# A nanobody against a plasmid stabilization protein

The surface that the binder covers is made of β-strand and neighbouring helix, with hydrophobic side chains lying among positively charged ones. It belongs to a plasmid stabilization protein from the bacterial candidate phyla. The binder is a nanobody, a single antibody domain with three binding loops, CDR1 to CDR3.

Target sequence: MKVFFKKSFLKDFRSLPEEIKKETKDICTVTFPQIKNLTEFKPHPLKKLKGFRNYYRIKIKNFRIGFKKINGEVVFMRVLHRKDIYKNFP

Starting nanobody: EVQLVESGGGVVQPGRSLRLSCAASGFPIRNYFMHWVRQAPGKGLEWIGWIDTEGDTNYNPSLKSLVTISRDDSTNTLYLQMNSLRAEDTAIYYCARDNPDSDYVTPAYWGKGTLVTVSS

Computed backbone of the complex, before any changes:
Amino acid sequence: MKVFFKKSFLKDFRSLPEEIKKETKDICTVTFPQIKNLTEFKPHPLKKLKGFRNYYRIKIKNFRIGFKKINGEVVFMRVLHRKDIYKNFP
Amino acid sequence: EVQLVESGGGVVQPGRSLRLSCAASGFPIRNYFMHWVRQAPGKGLEWIGWIDTEGDTNYNPSLKSLVTISRDDSTNTLYLQMNSLRAEDTAIYYCARDNPDSDYVTPAYWGKGTLVTVSS
């Protein structure tokens, strides 16, 4: 899939614990570019956000990667602690 | 005036290395995300990678093992090192500055490009 980044995502990314950084970078820069659709993503729980069209999150321990997907294009928007993500994403 | 001038293209043999330069003027490159993008004959644009304001790089996963992006802030120059060149690496190579006013990381201001031909 084509992968794009909001600058807000990169700002969030820099504040992550190192183990979460490494996993997040691998998902966003290796795994997602190589898969054709979201059903191919297996390493972590992925869910669509209730009440929003085309918005999803990936769970990594206590952190959440928030992204938008339309057709074959993904925009990574936020990566925050679970207590913060749903009041700041979408 | 913002200008980007790519150089270092030419004909190279398969398996060789090549370093491209992008001379920037009118802005300090360290303050912007900078991109390399290429276009093979008859193909669409292919993003190669970026370097951010802190010097961290992000690459197209299909090219990650073959390319290195760097910059020299004292000469205001962006570089693309390419190794183990193949015929499919024949393309026009562009550097581009990111738009600082966009919420998205995306190339916005493009150079004229430099042609790289990989042929025996």
């Amino acid at each position: 899939m084509k992968v794009f980044f909001k600058k807000s995502f990169l700002k969030d990314f820099r504040s992550l614990p190192e183990e979460i950084k490494k996993e997040t970078k691998d998902i966003c820069t290796v795994t997602f570019p190589q898969i054709k659709n979201l059903t191919e993503f297996k390493p972590h729980p992925l869910k669509k956000l209730k009440g929003f069209r085309n918005y999803y999150r990936i769970k990594i321990k206590n952190f959440r990667i928030g992204f938008k997907k339309i057709n074959g294009e993904v925009v990574f928007m936020r990566v925050l602690h679970r207590k913060d993500i749903y009041k700041n994403f979408p | 005036e913002v200008q980007l001038v790519e150089s270092g293209g030419g004909v190279v043999q398969p398996g060789r290395s090549l370093r491209l330069s992008c001379a920037a003027s009118g802005f300090p490159i360290r303050n912007y995300f900078m991109h390399w993008v290429r276009q093979a004959p008859g193909k669409g644009l292919e993003w190669i990678g970026w370097i951010d304001t802190e010097g961290d790089t992000n690459y197209n996963p299909s090219l990650k093992s073959l390319v290195t992006i760097s910059r020299d802030d004292s000469t205001n120059t962006l570089y693309l090192q390419m190794n183990s060149l193949r015929a499919e690496d024949t393309a026009i190579y562009y550097c581009a500055r990111d738009n600082p006013d966009s919420d998205y990381v995306t190339p916005a201001y493009w150079g004229k490009g430099t042609l790289v031909t990989v042929s025996s």

Residues are numbered sequentially along each chain, not by an antibody scheme. Nothing here is measured by experiment; structures and binding effects alike are computed predictions. Each round starts from the best design so far, initially the starting nanobody, and is compared with it.

## CDR3 and its neighbours around target Lys7 and Leu10

Round 1. With isoleucine in place of Phe33 and tyrosine in place of Ser102, the complex shows impaired predicted binding. Phe33 in CDR1 rests against target Leu10, and Ser102 in CDR3 makes a backbone hydrogen bond with target Lys7. The variant cannot be placed reliably on the target, so its contacts are unknown, and neither change can be blamed alone.

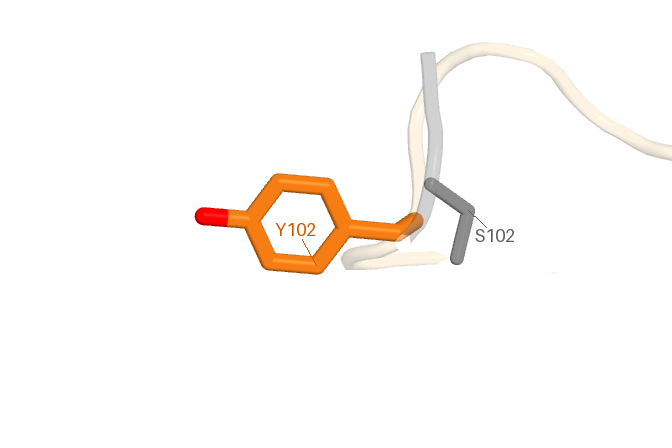
Tyrosine in place of Ser102, overlaid on the earlier pose; close-ups show the old side chain in gray, the new one in orange and any target residues in blue. Each close-up shows one of several predicted models, with close polar atoms joined by dashes; the text counts only contacts that most of the models share.

Round 2. For tryptophan in place of Asp98 and glutamine in place of Asp103, predicted affinity is compromised. Asp98 forms a salt bridge with target Lys7, while Asp103 lies against target Lys6 and bonds to Lys7 backbone to backbone. Removing negative charge beside these lysines is a plausible cost, though there is no dependable model of the new complex.

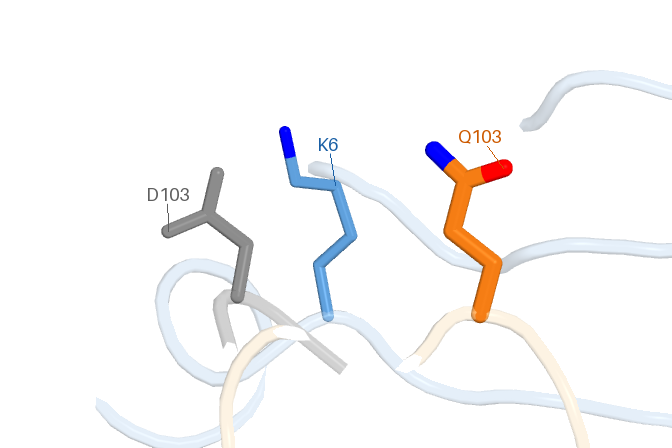
Glutamine in place of Asp103, overlaid on the earlier pose beside target Lys6.

Round 3. Assessed with tyrosine in place of Pro100, the binder is predicted to underperform the best design so far. The proline only grazes target Lys7, and the variant's position is uncertain. Proline restricts the backbone, so it may help shape CDR3 for the contacts its neighbours make.

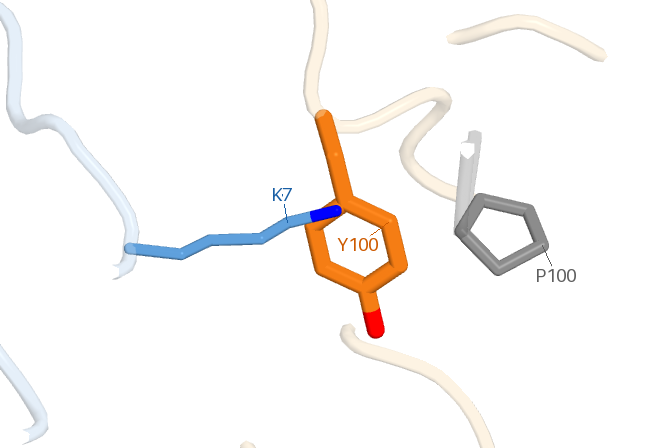
Tyrosine in place of Pro100, overlaid on the earlier pose beside target Lys7.

Round 4. Carrying glutamine in place of Ser102, the modelled complex appears less stable than the best design so far. No trustworthy pose shows whether the hydrogen bond with target Lys7 survives. Both this round and the first put a larger residue here, which suggests that a small one suits this part of the loop.

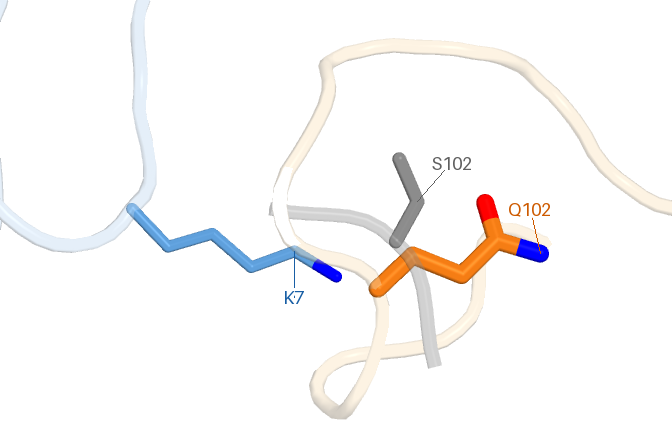
Glutamine in place of Ser102, overlaid on the earlier pose beside target Lys7.

Round 5. Tyrosine in place of Phe33, with aspartate in place of Asn99, yields a binder expected to grip the target less firmly. The first change adds a hydroxyl to a ring that touches target Leu10. The second adds charge to a residue that has a backbone hydrogen bond with target Lys7. The new contacts are unresolved, and this round cannot separate the two effects.

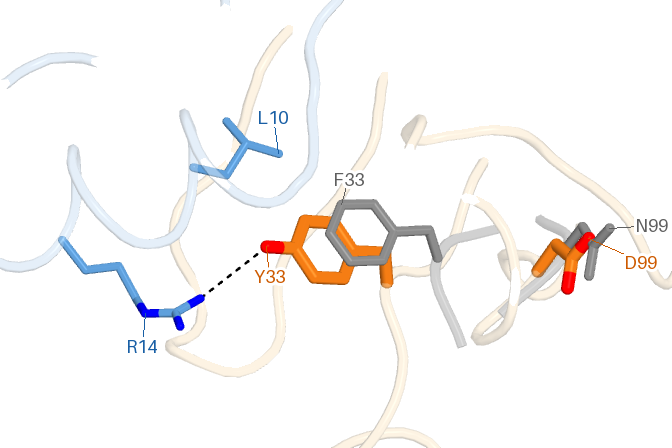
Tyrosine in place of Phe33 and aspartate in place of Asn99, with target Leu10 and Arg14.

Round 6. For the variant with glycine in place of Asp52 and asparagine in place of Tyr104, the computed strength of binding shrinks. Asp52 forms a salt bridge with target Arg14, and Tyr104 lies against target Lys6 and Val75. No reliable pose emerges, but losing either the charge or the broad ring could account for the decline.

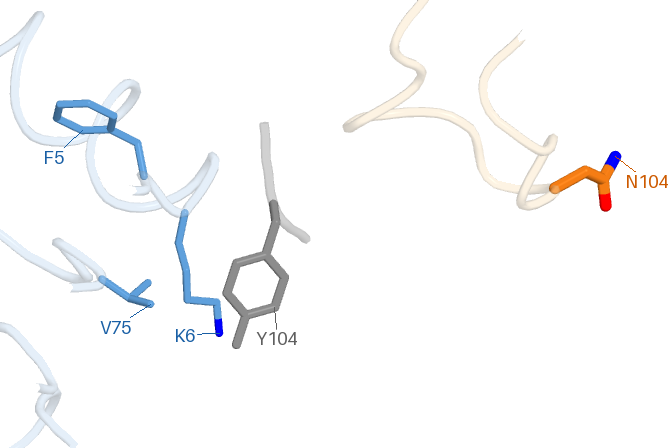
Asparagine in place of Tyr104, overlaid on the earlier pose with target Phe5, Lys6 and Val75.

Round 7. With leucine in place of Phe33, the complex shows improved predicted binding. Leucine makes less contact with target Leu10 than phenylalanine does. However, binder Val105 now settles against target Phe5 and Leu10, and binder Thr57 gains a backbone hydrogen bond with target Lys25. The smaller side chain may let the surrounding loops seat better. Leu33 is carried forward.

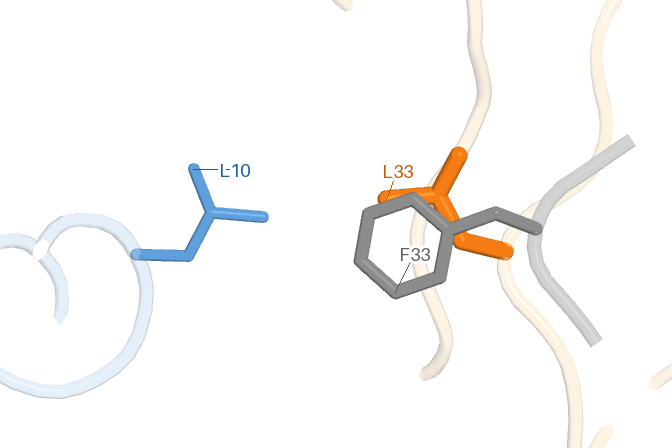
Leucine in place of Phe33, with target Leu10.

## CDR2 and the target's helical face

Round 8. For tryptophan in place of Asn58, predicted affinity is greatly improved. Asparagine touches only target Thr29, whereas tryptophan also reaches target Phe5, Leu10, Phe13 and Lys25. Its large ring probably buries a hydrophobic patch that the short, polar side chain cannot cover.

Nearby, binder Asp56 gains a salt bridge with target Lys25, and the binder's framework residue Pro61 shifts from target Pro33 to Thr29 and Val30. Trp58 is kept.

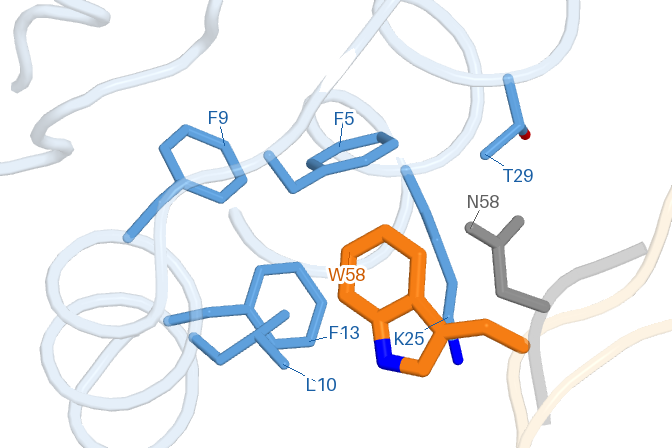
Tryptophan in place of Asn58, among target Phe5, Phe9, Leu10, Phe13, Lys25 and Thr29.

Round 9. Assessed with aspartate in place of Trp58 and tryptophan in place of Pro100, the binder is predicted to fall far short of the best design so far. Its placement is uncertain. Exchanging the ring that covers target Phe5, Leu10 and Phe13 for a small charged group is probably costly. The loss of proline, unfavorable in round 3, may contribute too.

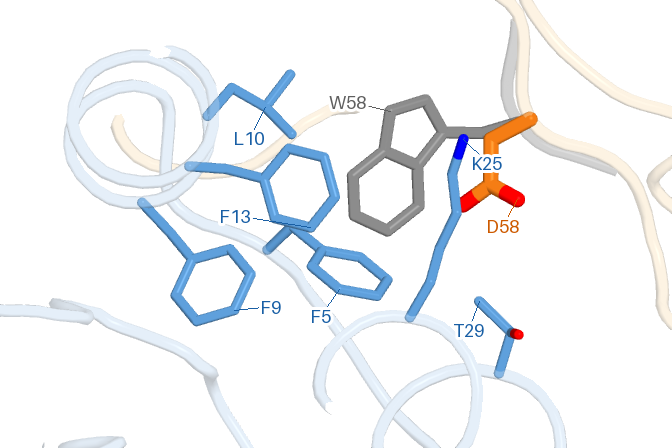
Aspartate in place of Trp58, overlaid on the earlier pose with target Phe5, Phe9, Leu10, Phe13, Lys25 and Thr29.

## The rim around target Arg14 and Lys6

Round 10. Carrying isoleucine in place of Asp56 and serine in place of Asp103, the modelled complex appears more stable than the best design so far. Position 56 trades its salt bridge with target Lys25 for contact with target Arg14, whose long side chain offers nonpolar surface as well as charge.

Position 103, which by now has a salt bridge with target Lys6, exchanges it for a hydrogen bond and retains its backbone bond with target Lys7. Binder Val105 also gains contact with Lys7. Both changes are kept, although their separate contributions are unknown. Even on a positively charged surface, a design can give up salt bridges and come out ahead.

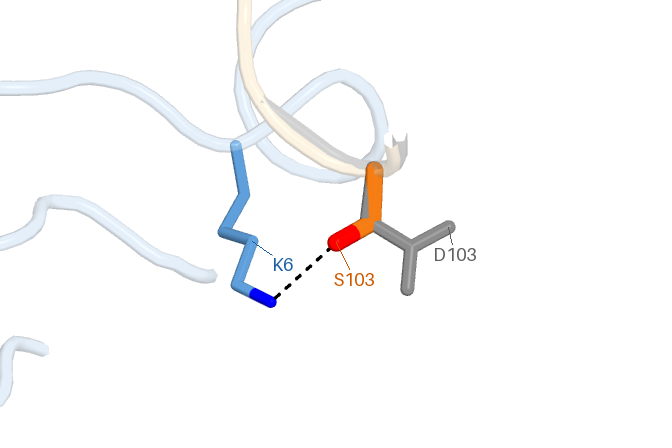
Serine in place of Asp103, with target Lys6.

Round 11. Serine in place of Asp101 yields a binder expected to grip the target about as firmly as before. Neither residue makes lasting contact with the target, which probably explains the indifference. Asp101 stays.

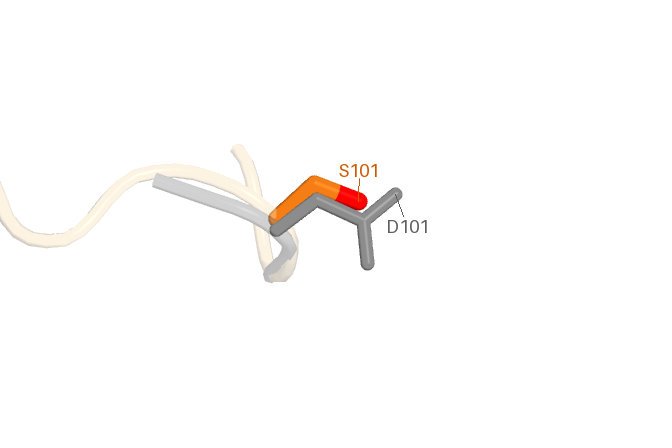
Serine in place of Asp101, with no target residue near enough to draw.

Round 12. For the variant with lysine in place of Asp52, the computed strength of binding shrinks sharply. The salt bridge from position 52 to target Arg14 disappears, and the lysine merely brushes target Leu10. Binder Glu54 pairs with Arg14 instead, but binder Trp50 and Tyr104 lose contact with target Phe5 and Phe4, respectively. A long, positive side chain near the arginine probably unsettles the wider interface. Asp52 stays.

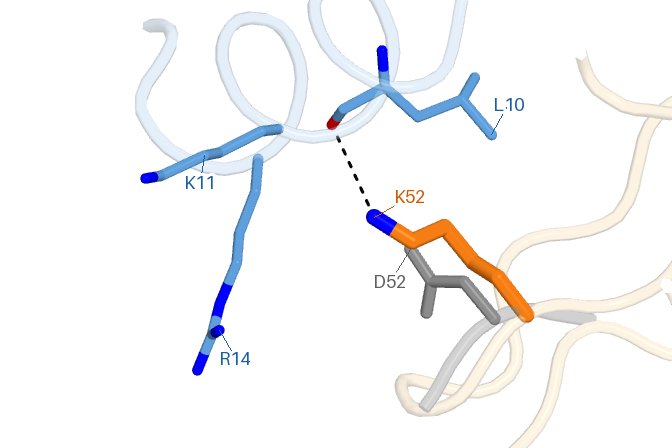
Lysine in place of Asp52, with target Leu10, Lys11 and Arg14.

Round 13. With lysine in place of Asn31 and tyrosine in place of Glu54, the complex shows essentially unchanged predicted binding. Position 31 has no persistent target contact in either form, and tyrosine lies against target Arg14 as glutamate does. Binder Asp52 loses its salt bridge without an evident net cost, which suggests that round 12 reflects more than a broken bridge. Neither change is kept.

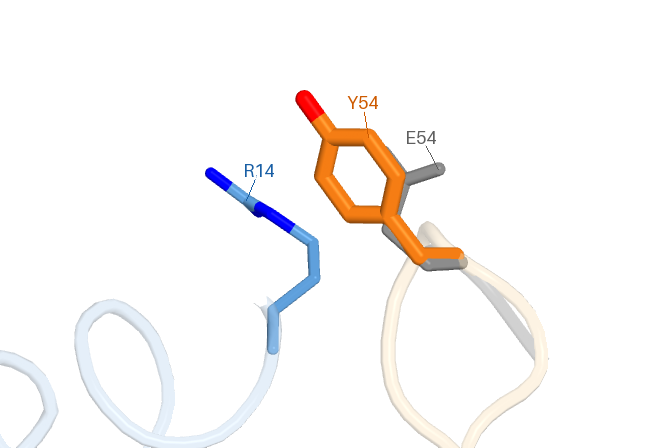
Tyrosine in place of Glu54, with target Arg14.

Round 14. For tyrosine in place of Glu54 alone, predicted affinity is about unaltered. Contact with target Arg14 continues, and this time the salt bridge from binder Asp52 survives. Position 54 seems to accept an aromatic ring as readily as an acid. Glu54 stays.

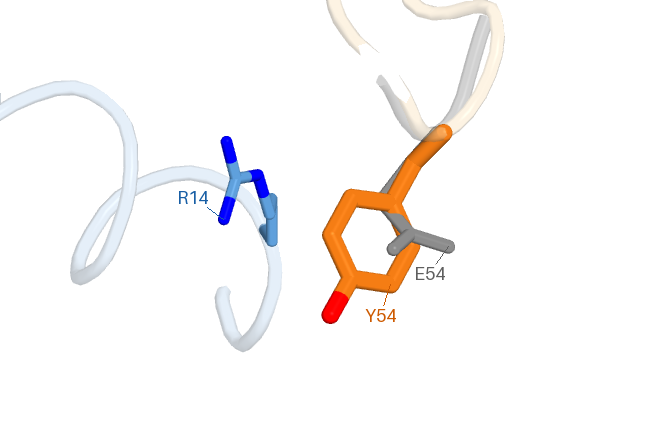
Tyrosine in place of Glu54 as a single change, beside target Arg14.

Round 15. Assessed with aspartate in place of Asn99, the binder is predicted to perform like the best design so far. The similarly shaped residues both make the backbone hydrogen bond with target Lys7, and Asn99 stays. This points toward Tyr33 as the liability in round 5, although the surrounding design has since changed.

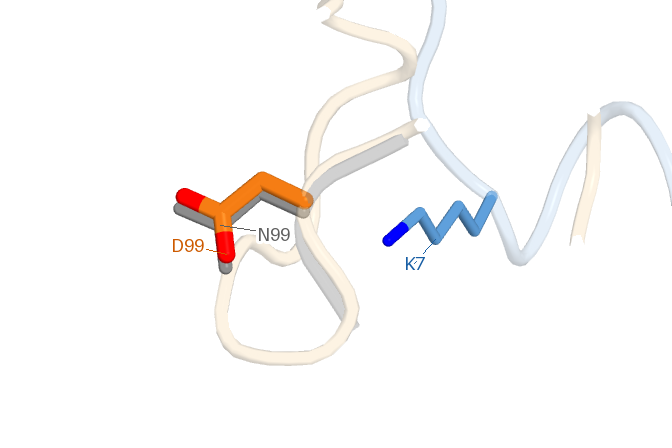
Aspartate in place of Asn99, with target Lys7.

Round 16. Carrying lysine in place of Asn31 alone, the modelled complex appears about as stable as the best design so far. Neither side chain engages the target consistently, so the added charge probably has little to act on. Asn31 stays.

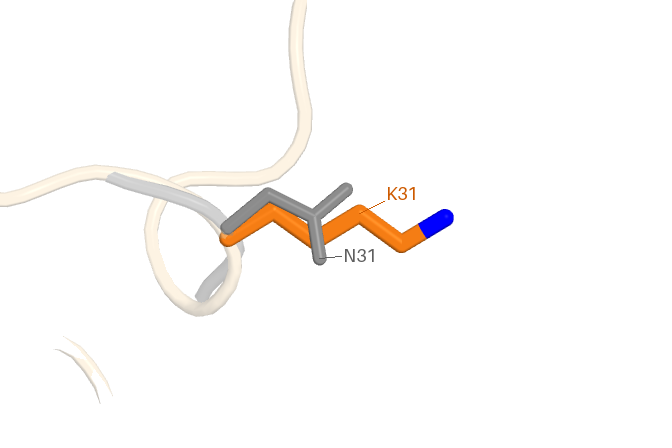
Lysine in place of Asn31, with no target residue near enough to draw.

Round 17. Phenylalanine in place of Ile56 yields a binder expected to grip the target less firmly. The ring still meets target Arg14, but binder Tyr104 loses contact with target Phe4. The bulkier residue may shift how the nanobody sits, though the contacts do not establish this. Ile56 stays.

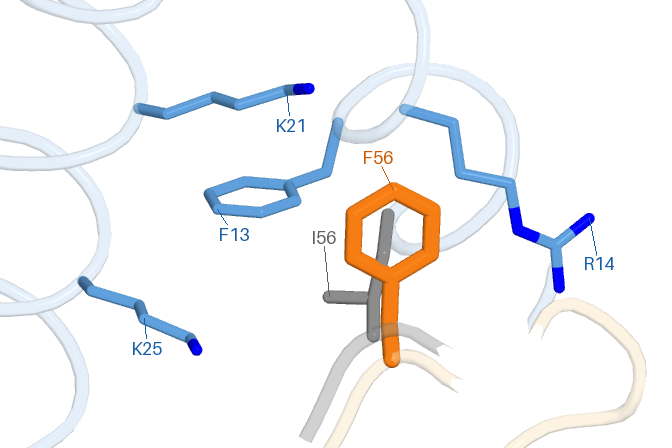
Phenylalanine in place of Ile56, with target Phe13, Arg14, Lys21 and Lys25.

Round 18. For the variant with glutamine in place of Ser103, the computed strength of binding persists. Glutamine preserves the hydrogen bonds with target Lys6 and Lys7 and also lies along Lys6. Binder Tyr104 and Val105 lose contact with target Phe4 and Lys7, respectively, so losing the Phe4 contact need not be harmful overall. Ser103 stays. The tolerance for glutamine makes Trp98 the likelier problem in round 2, albeit in a different background.

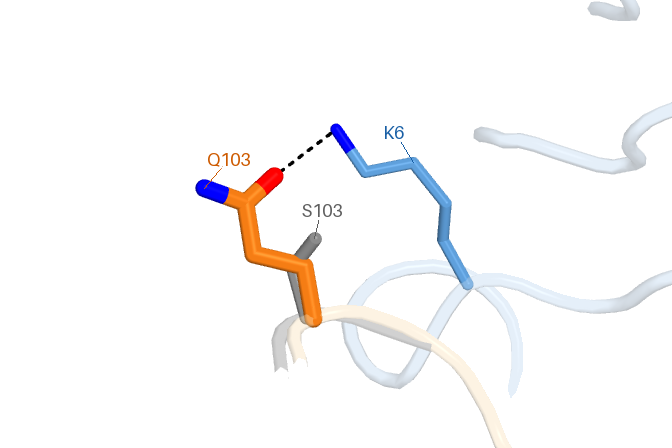
Glutamine in place of Ser103, with target Lys6.

Round 19. With phenylalanine in place of Thr53, the complex shows impaired predicted binding. Threonine scarcely reaches target Arg14, whereas the ring rests against it, and binder Leu33 gains contact with target Leu10. However, binder Ile56 loses its contact with Arg14, and Tyr104 parts from target Phe4. The ring may displace a more useful arrangement around the arginine. Thr53 stays.

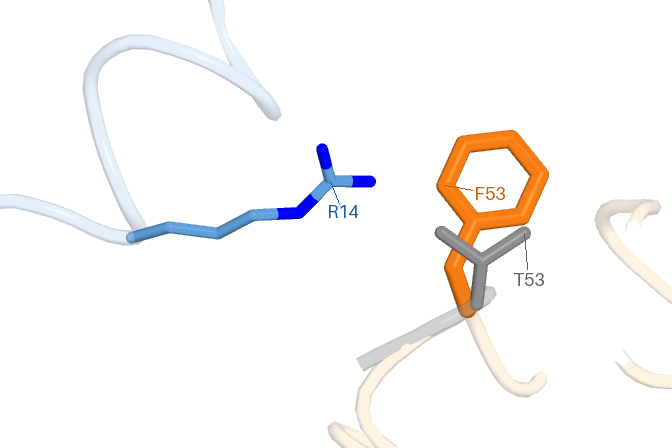
Phenylalanine in place of Thr53, with target Arg14.

## The interface as a whole

The best design overall is that of round 10, which is predicted to bind far better than the starting nanobody and has a confidently modelled interface. It carries leucine in place of Phe33, isoleucine in place of Asp56, tryptophan in place of Asn58 and serine in place of Asp103.

Final sequence: EVQLVESGGGVVQPGRSLRLSCAASGFPIRNYLMHWVRQAPGKGLEWIGWIDTEGITWYNPSLKSLVTISRDDSTNTLYLQMNSLRAEDTAIYYCARDNPDSSYVTPAYWGKGTLVTVSS

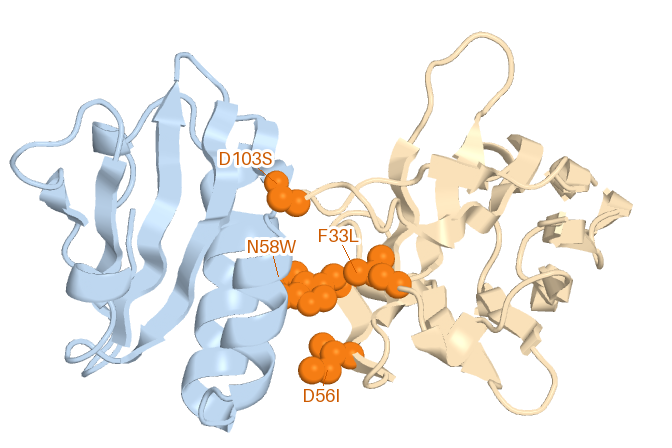
The final complex, with the target in pale blue, the binder in pale orange and the side chains that differ from the start as orange spheres.

The predictions most clearly favor a large aromatic side chain at binder position 58, where tryptophan covers target Phe5, Phe9, Leu10, Phe13, Lys25 and Thr29. Binder Trp50 and Val105 share this patch, and leucine suits position 33 better than phenylalanine. Around target Arg14, the favored arrangement has aspartate at 52, a small residue at 53 and isoleucine at 56.

Along target Phe5 to Lys7, the predictions favor a CDR3 that preserves its backbone hydrogen bonds, with Pro100, a small Ser102 and a neutral hydrogen-bonding residue at 103. The acid at 98 and the ring at 104 appear worth retaining, although neither is changed alone. Binder positions 31, 54, 99 and 101 tolerate the changes tried, without predicted gain.

The predictions argue against positive charge at binder position 52, bulky rings at 53 or 56, a larger residue at 102, and the removal of Trp58 or Pro100.